Q: How does an antibody grip a site made mostly of loops, where positive and negative charges sit beside exposed hydrophobic side chains? The target is an N-acetylmuramoyl-L-alanine amidase from Bacteroidales.

Target sequence: MRAFSFFAAFVFAYMASANPPLVIDYTSRVHLGYHAKPSRNVDIIVIHSTRCLDGDPYDVKCAIEVFQHYKVASHYMIDRQGNIYRLVAEKDIAYQAGRSVLPQNGRKMLNGSSIGIELLNSPTDPPTELQYKALAELVKDIKSRYPIKYIVGHNDIAPKRKTDPWLFDWQKFNSLIK

Starting antibody Fv: VH: QVQLTESGPGLVAPSQSLSITCTVSGFSLTSYAVHWVRQPPGKGLEWLVVILTDGTTYYNSALKSRLSISKDNSKSQVFLKMNSLQTDDTAMYYCARDDNDWYWGQGTTLTVSS VL: DIELTQSPATLSVTPGDSVSLSCRASQSVDDFLHWYQQKSHESPRLLIKYISLSESGIPSRFSGSGSGTDFTLSINSVETEDFGMYFCQQQATAKSTFGGGTKLEIK

Folding the sequences together gives this model.
């Protein structure tokens, strides 16, 4: 981040494109609840938590099967070791926000204008340090390519329906993306 | 094999303090959260408290002023303390490992009686 | 804390009857709703997790349904071994609370 301070202040795209995170592309393997659009304006990142429902709660293939069962999706999933999986192309809509309202301005129907990122964790098991690092790197990369105005939890946009991201430390996360 | 075993005083007088130990084996307290749950005779389950892997704790709001939980990772022990006991604190006390499937101990009975 | 309200408190039935037990949450618990059976002098036994996923070895006559705040455990054709207490549990937060229970007893 300090390297950003001498030149990144001059050119935003300049810093944002330096070293994008490694992403494992699963978009051709999975057919999750999304549909293509010609283009879309993205200004929101929604952070989620998920887990597998049986056996190892953090098995990535099992967690993807949970998405398939409920016919939902996010664009990215981050496992316990900080590996980043792309599940839906950013140009496409992922069905991740559901019935929701952006608290800052009352906007609804947020799937079309947002990128969803899933952390593998649980209501009694917070995200790992590697997950925070990977999340921060991914969010910085996304902000370099989209005019992101809002970074919110699923529970912020659907407080009566959702409780995730579970045990998420917003102060730690915000300090990592500065 | 996952095992949890509760041990406590059995019988205590009102106004005294309870101390119950949960000794675990087959898993590490650095990898799983542990809960305490009680069940008065003939009644339902009442969740009391959880201690997470990193030592963070959450308490039943109605009992918070009287409860504390701690653990010793190296001894594989979780400790429940409850102050100012009354007769309605008489119950079976269980510890349980948090997972998709909770693993329950057998429980230990506490009777609060003068 | 999230409260779970179970109804009815007691359900008296004849073996062979089909029954439904209700659990209502004070706020959404998403899919983090589980059902336990408890027989006298035993620790609780998990039957159904995440609303509708049966544990290994649970008879197919047990099923769960619902969403959000309203959940149901169904028992098709109650057998004599099914009598006992049934509890719902939520795990939507670190404070994992339980319902007050439904006693299933022989008529």
């Amino acid at each position: 981040m300090r390297a950003f301070s001498f030149f990144a202040a001059f050119v935003f795209a300049y810093m944002a494109s330096a070293n994008p995170p490694l992403v494992i592309d699963y978009t051709s393997r999975v057919h999750l609840g999304y549909h293509a659009k010609p283009s879309r304006n993205v200004d929101i990142i929604v952070i989620h938590s998920t887990r597998c429902l049986d056996g190892d709660p953090y098995d990535v293939k099992c967690a993807i099967e949970v998405f398939q069962h409920y016919k939902v999706a996010s664009h990215y999933m981050i496992d316990r070791q900080g590996n980043i999986y792309r599940l839906v192309a950013e140009k496409d809509i992922a069905y991740q926000a559901g019935r929701s309202v952006l608290p800052q301005n009352g906007r609804k129907m947020l799937n079309g204008s947002s990128i969803g990122i899933e952390l593998l964790n649980s209501p009694t098991d917070p995200p790992t340090e590697l997950q925070y690092k990977a999340l921060a790197e991914l969010v910085k990369d996304i902000k370099s390519r989209y005019p992101i105005k809002y970074i919110v939890g699923h529970n912020d946009i659907a407080p009566k329906r959702k409780t995730d991201p579970w045990l998420f430390d917003w102060q730690k996360f915000n300090s990592l993306i500065k | 094999q996952v095992q949890l075993t509760e041990s406590g005083p059995g019988l205590v007088a009102p106004s005294q303090s309870l101390s119950i130990t949960c000794t675990v084996s087959g898993f590490s307290l650095t990898s799983y959260a542990v809960h305490w749950v009680r069940q008065p005779p003939g009644k339902g389950l009442e969740w009391l408290v959880v201690i997470l892997t990193d030592g963070t704790t959450y308490y039943n709001s109605a009992l918070k002023s009287r409860l504390s939980i701690s653990k010793d990772n190296s001894k594989s022990q979780v400790f429940l303390k409850m102050n100012s006991l009354q007769t309605d604190d008489t119950a079976m006390y269980y510890c349980a490992r948090d997972d998709n499937d909770w693993y329950w101990g057998q429980g230990t009975t506490l009777t609060v009686s003068s | 804390d999230i409260e779970l309200t179970q109804s009815p408190a007691t359900l008296s039935v004849t073996p062979g009857d089909s029954v439904s037990l209700s659990c209502r949450a004070s706020q959404s618990v998403d899919d983090f709703l589980h059902w336990y059976q408890q027989k006298s002098h035993e620790s609780p036994r998990l039957l159904i997790k995440y609303i509708s996923l049966s544990e290994s070895g649970i008879p197919s006559r047990f099923s769960g349904s619902g969403s959000g705040t309203d959940f149901t455990l169904s028992i098709n054709s109650v057998e004599t071994e099914d009598f006992g207490m049934y509890f719902c549990q939520q795990q939507a937060t670190a404070k994992s609370t339980f319902g007050g229970g439904t006693k299933l007893e022989i008529k």

A: It has to cover the hydrophobic patches while giving buried polar groups partners. All structures and binding effects here are model predictions, so experiments might show otherwise. Numbering runs sequentially along each chain, without an antibody scheme.

Q: The first step changes heavy-chain Asp98 to Glu. This CDR-H3 aspartate lies against target Thr124 and hydrogen-bonds to it. Is the variant predicted to be a stronger binder or a weaker one?

A: A much weaker one, so the start remains the working design. The variant has no reliable pose. Since the charge is unchanged, the extra methylene may spoil a closely fitted hydrogen bond.

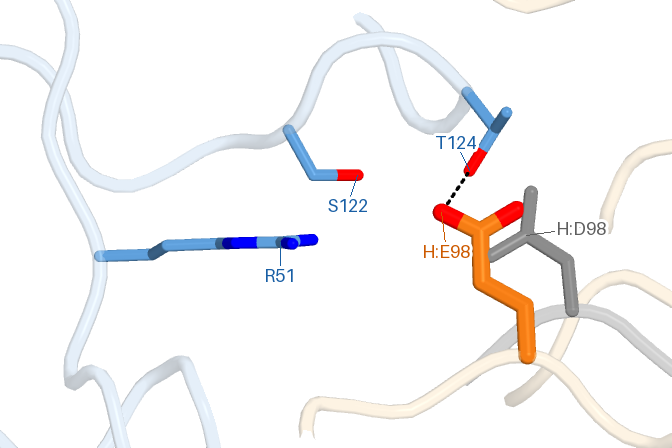
Heavy-chain Asp98 to Glu, with the old side chain gray, the new one orange, and target Arg51, Ser122 and Thr124 blue. Dashes in these pictures mark polar contacts in a single prediction; the discussion ignores those that don't recur across predictions.

Q: In CDR-H2, heavy-chain Tyr58 rests on target Leu167. What's the likely effect of Tyr58 to Glu?

A: Likely a large loss in binding, so Tyr stays. No convincing complex emerges, plausibly because a carboxylate is costly to bury against leucine.

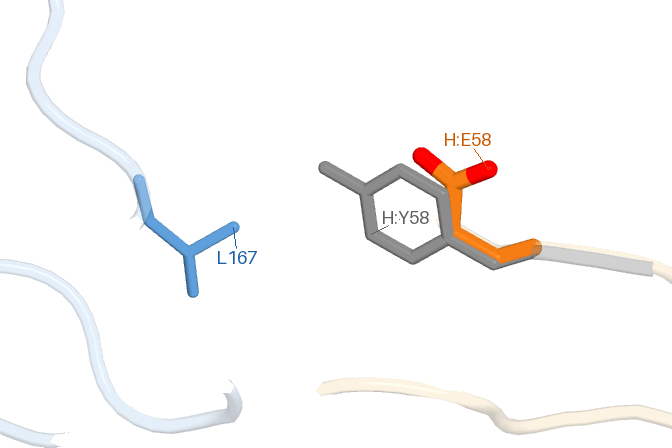
Heavy-chain Tyr58 to Glu, overlaid on the earlier pose beside target Leu167.

Q: Heavy-chain Thr56, also in CDR-H2, makes no lasting target contact. Choose one label for Thr56 to Lys: beneficial, detrimental, or neutral.

A: Beneficial, by prediction, and Lys56 enters the working design. It has no steady partner on the target either, so contacts don't explain the gain.

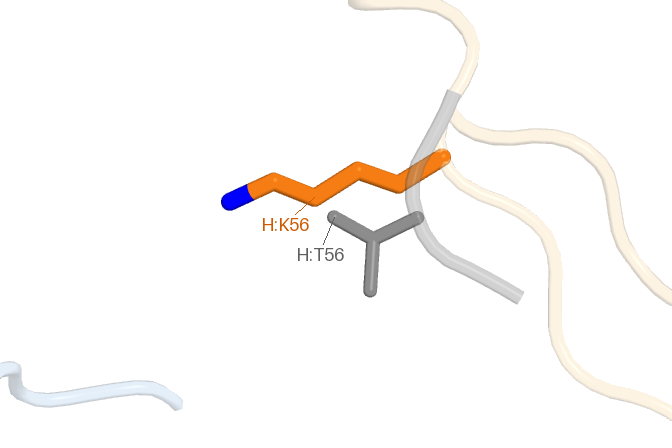
Heavy-chain Thr56 to Lys, with no target residue near enough to draw.

Q: Heavy-chain Leu52 in CDR-H2 leans on target Thr124. Does Leu52 to Ser improve binding?

A: No; predicted binding is about the same, and Leu stays. Serine still meets target Thr124, while heavy-chain Ala33 and Thr53 gain contacts along that loop. Light-chain Phe32 loses its packing with target Pro123, so gains and losses may cancel.

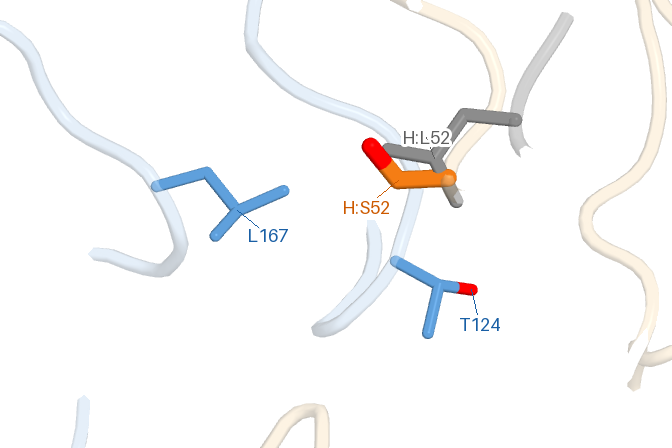
Heavy-chain Leu52 to Ser, near target Thr124 and Leu167.

Q: Light-chain Ala94 in CDR-L3 shares a backbone-to-backbone hydrogen bond with target Pro123. Is Ala94 to Trp expected to bind more strongly or more weakly than the working design?

A: Far more weakly, and it is dropped. The antibody cannot be placed with confidence. The bulky indole probably prevents the close approach that backbone pairing requires.

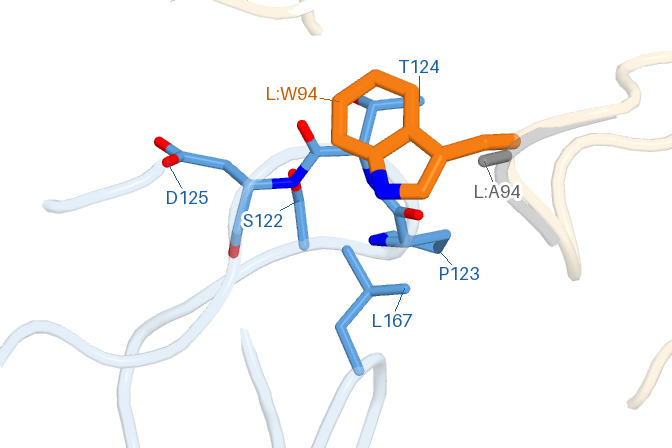
Light-chain Ala94 to Trp, overlaid on the earlier pose near target Pro123, Thr124 and Leu167.

Q: Light-chain Ser28 in CDR-L1 contacts target Arg161 and hydrogen-bonds to its backbone. What's the likely effect of Ser28 to His?

A: Likely no real change, so Ser stays. Histidine bonds to the backbone of target Pro159 and Arg161 and lies along Lys160, Arg161 and Lys162. The added contacts may only repay the cost of displacing water.

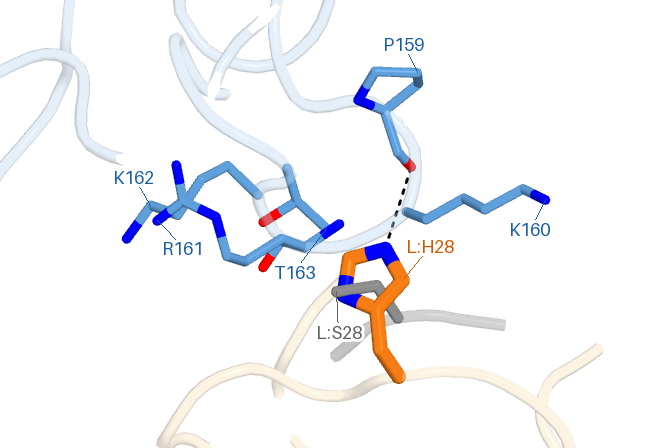
Light-chain Ser28 to His, beside target Pro159 through Thr163.

Q: This step combines heavy-chain Ala33 to Glu in CDR-H1, heavy-chain Tyr58 to Pro and light-chain Phe32 to Met in CDR-L1. In the working design, the alanine grazes target Thr124, the tyrosine grazes Leu167, and the phenylalanine nestles against Arg51, Pro123 and Trp166. Beneficial, detrimental, or neutral?

A: Strongly detrimental in the prediction, and none is kept. The pose is uncertain. A buried charge, a proline-distorted backbone or lost aromatic packing could each contribute, but their effects can't be separated.

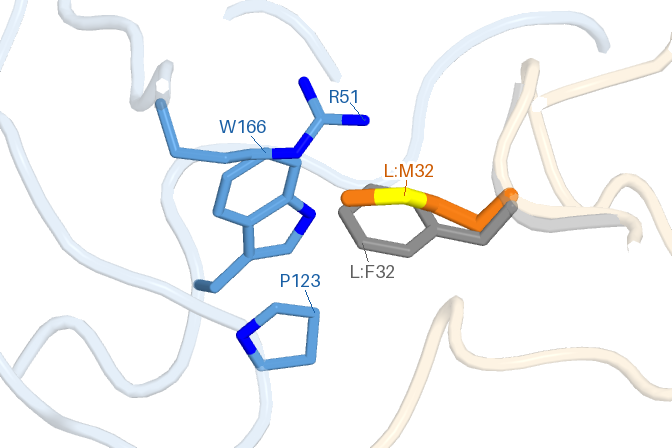
Light-chain Phe32 to Met, overlaid on the earlier pose among target Arg51, Pro123 and Trp166.

Q: Heavy-chain Asn100 in CDR-H3 hydrogen-bonds to the backbone of target Cys52 and Gly55 and touches Leu53 and Asp54 between them. Is Asn100 to Tyr an improvement?

A: No, a large predicted regression, so Asn remains. No dependable binding mode appears. A small amide can both donate and accept hydrogen bonds along this loop, a fit that a large ring probably cannot reproduce.

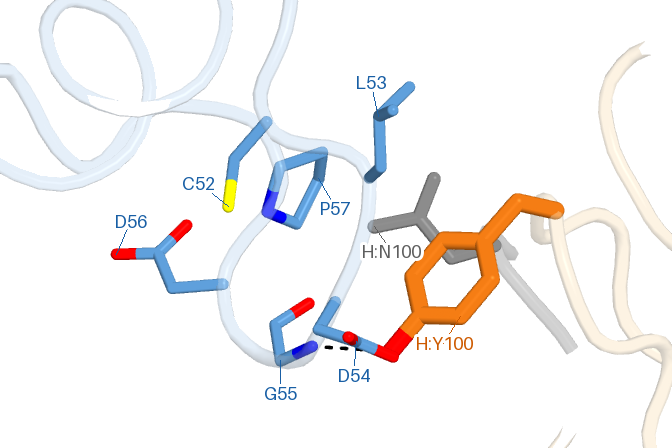
Heavy-chain Asn100 to Tyr, beside target Cys52 through Pro57.

Q: Now take heavy-chain Leu52 to Lys with light-chain Ser28 to Asn and light-chain Leu53 to Ala in CDR-L2. The old residues touch target Thr124, Arg161 and Leu53, respectively. A stronger binder or a weaker one?

A: A far weaker one is predicted, and all are discarded. Without a trustworthy pose the cause is unclear, though burying lysine or shrinking a hydrophobic contact could be costly.

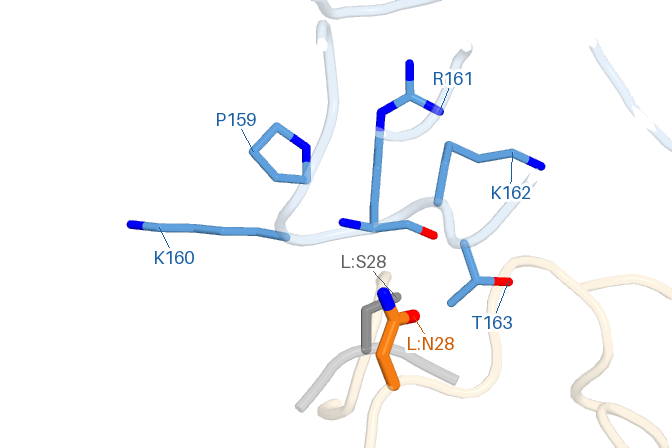
Light-chain Ser28 to Asn, beside target Pro159 through Thr163.

Q: What's the likely effect of light-chain Ser28 to Val, Phe32 to Met and Ala92 to Gln together? The serine bonds to target Arg161, the phenylalanine covers Arg51, Pro123 and Trp166, and the CDR-L3 alanine brushes Pro123, Thr163 and Trp166.

A: Likely a large loss in binding, so the working design stands. Valine meets target Lys160 and Arg161 without the hydrogen bond, methionine keeps the ring's partners, and glutamine bonds to Thr163. Heavy-chain Asn100 also gains a bond to target Arg51. These contacts don't readily explain such a loss. Both variants with light-chain Met32 fare badly, hinting that the flat ring matters, but neither isolates it.

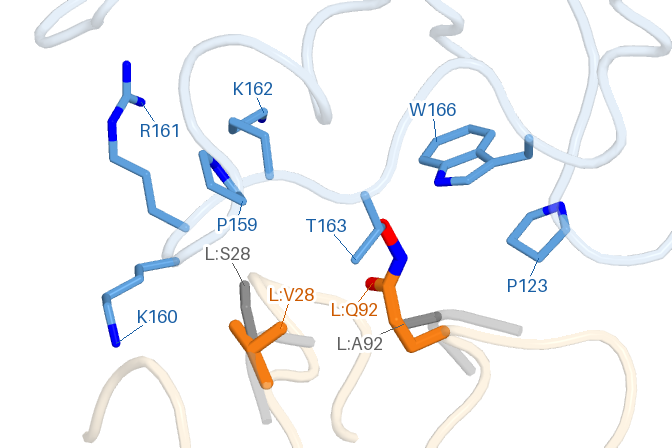
Light-chain Ser28 to Val and Ala92 to Gln, near target Lys160, Arg161, Thr163 and Trp166.

Q: Heavy-chain His35 in CDR-H1 only just reaches target Thr124. Which label fits His35 to Leu: beneficial, detrimental, or neutral?

A: Detrimental, as computed, so His stays. Leucine makes no persistent target contact. Light-chain Ala92 gains a backbone hydrogen bond to target Thr163, but light-chain Phe32 loses target Pro123. The histidine may help position the surrounding antibody loops.

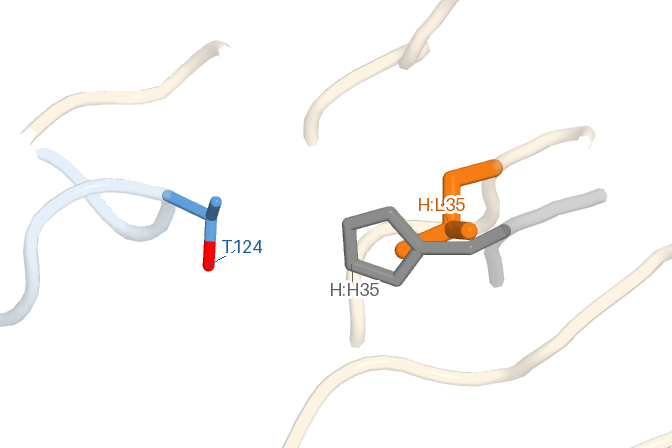
Heavy-chain His35 to Leu, near target Thr124.

Q: Light-chain Asp31 in CDR-L1 forms a salt bridge with target Arg51. Does Asp31 to Asn improve binding?

A: Yes, a predicted improvement, and it joins Lys56 in the working design. Asparagine gives up the bridge and lightly touches target Leu53 and Tyr70, while the light-chain Ala92 backbone bonds to target Thr163. Perhaps stripping water from the aspartate costs more than its salt bridge returns.

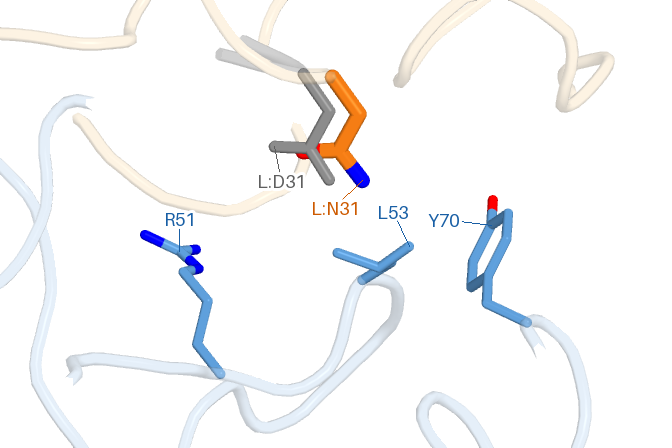
Light-chain Asp31 to Asn, near target Arg51, Leu53 and Tyr70.

Q: Light-chain Leu53 sits against the target's own Leu53. Does light-chain Leu53 to Ile make a stronger binder or a weaker one?

A: Neither; it is predicted to bind about equally and isn't adopted at this step. Isoleucine keeps the contact, presumably by offering a similar hydrophobic surface.

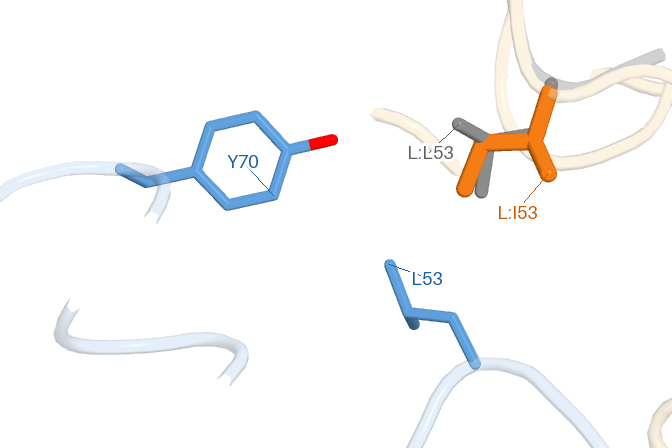
Light-chain Leu53 to Ile, near target Leu53 and Tyr70.

Q: Consider heavy-chain Asp54 to Asn in CDR-H2, light-chain Leu53 to Ile and light-chain Gln91 to Thr in CDR-L3. The aspartate skims target Pro126, the leucine rests on target Leu53, and the glutamine skims target Pro123. What's the likely effect?

A: Likely a gain in binding, and all three are carried forward. Each keeps its predecessor's contact, while heavy-chain Asp99 now packs against target Pro57. Isoleucine alone is neutral, which points toward the other substitutions or the combination, perhaps through a small shift of CDR-H3.

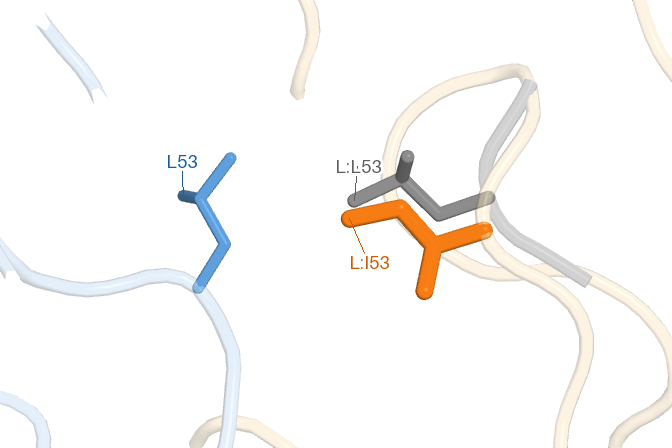
Light-chain Leu53 to Ile, beside target Leu53.

Q: Which design comes out best overall?

A: The one carrying heavy-chain Asp54 to Asn and Thr56 to Lys, with light-chain Asp31 to Asn, Leu53 to Ile and Gln91 to Thr. It is predicted to bind far better than the start, with a confidently modelled interface.

Final sequence: VH: QVQLTESGPGLVAPSQSLSITCTVSGFSLTSYAVHWVRQPPGKGLEWLVVILTNGKTYYNSALKSRLSISKDNSKSQVFLKMNSLQTDDTAMYYCARDDNDWYWGQGTTLTVSS VL: DIELTQSPATLSVTPGDSVSLSCRASQSVDNFLHWYQQKSHESPRLLIKYISISESGIPSRFSGSGSGTDFTLSINSVETEDFGMYFCQQTATAKSTFGGGTKLEIK

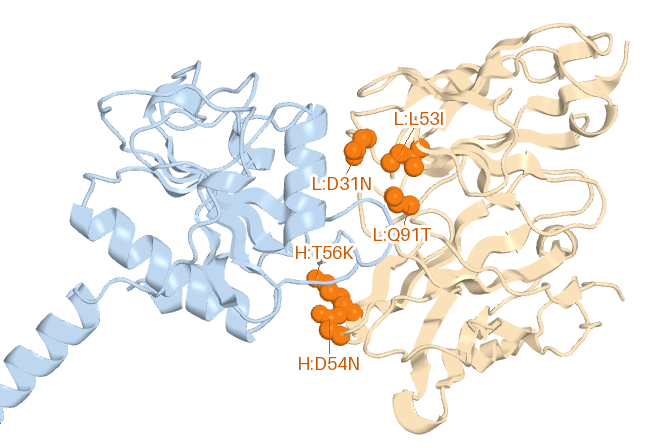
The whole final complex, with the target pale blue, the binder pale orange and side chains that differ from the start as orange spheres.

Q: What does this target want from a binder?

A: The predictions favor short polar side chains in CDR-H3: heavy-chain Asp98 bonding to target Thr124, Asp99 pairing with target Arg51, and Asn100 holding the backbone of target Cys52 and Gly55. They favor aromatic or aliphatic cover for the hydrophobic patches: light-chain Phe32 on target Pro123 and Trp166, light-chain Tyr50 and Ile53 or Leu53 on target Leu53, and heavy-chain Tyr58 on target Leu167. Light-chain Asp30 and Lys49 keep salt bridges to target Lys162 and Asp54, though neither is varied.

The predicted gains come around this core, and each improving step makes the antibody less negative, a suggestive pattern rather than an established cause. The predictions disfavor enlarging heavy-chain Asp98 or Asn100, putting bulk at light-chain Ala94, placing an acid against target Leu167, and exchanging heavy-chain His35 for leucine.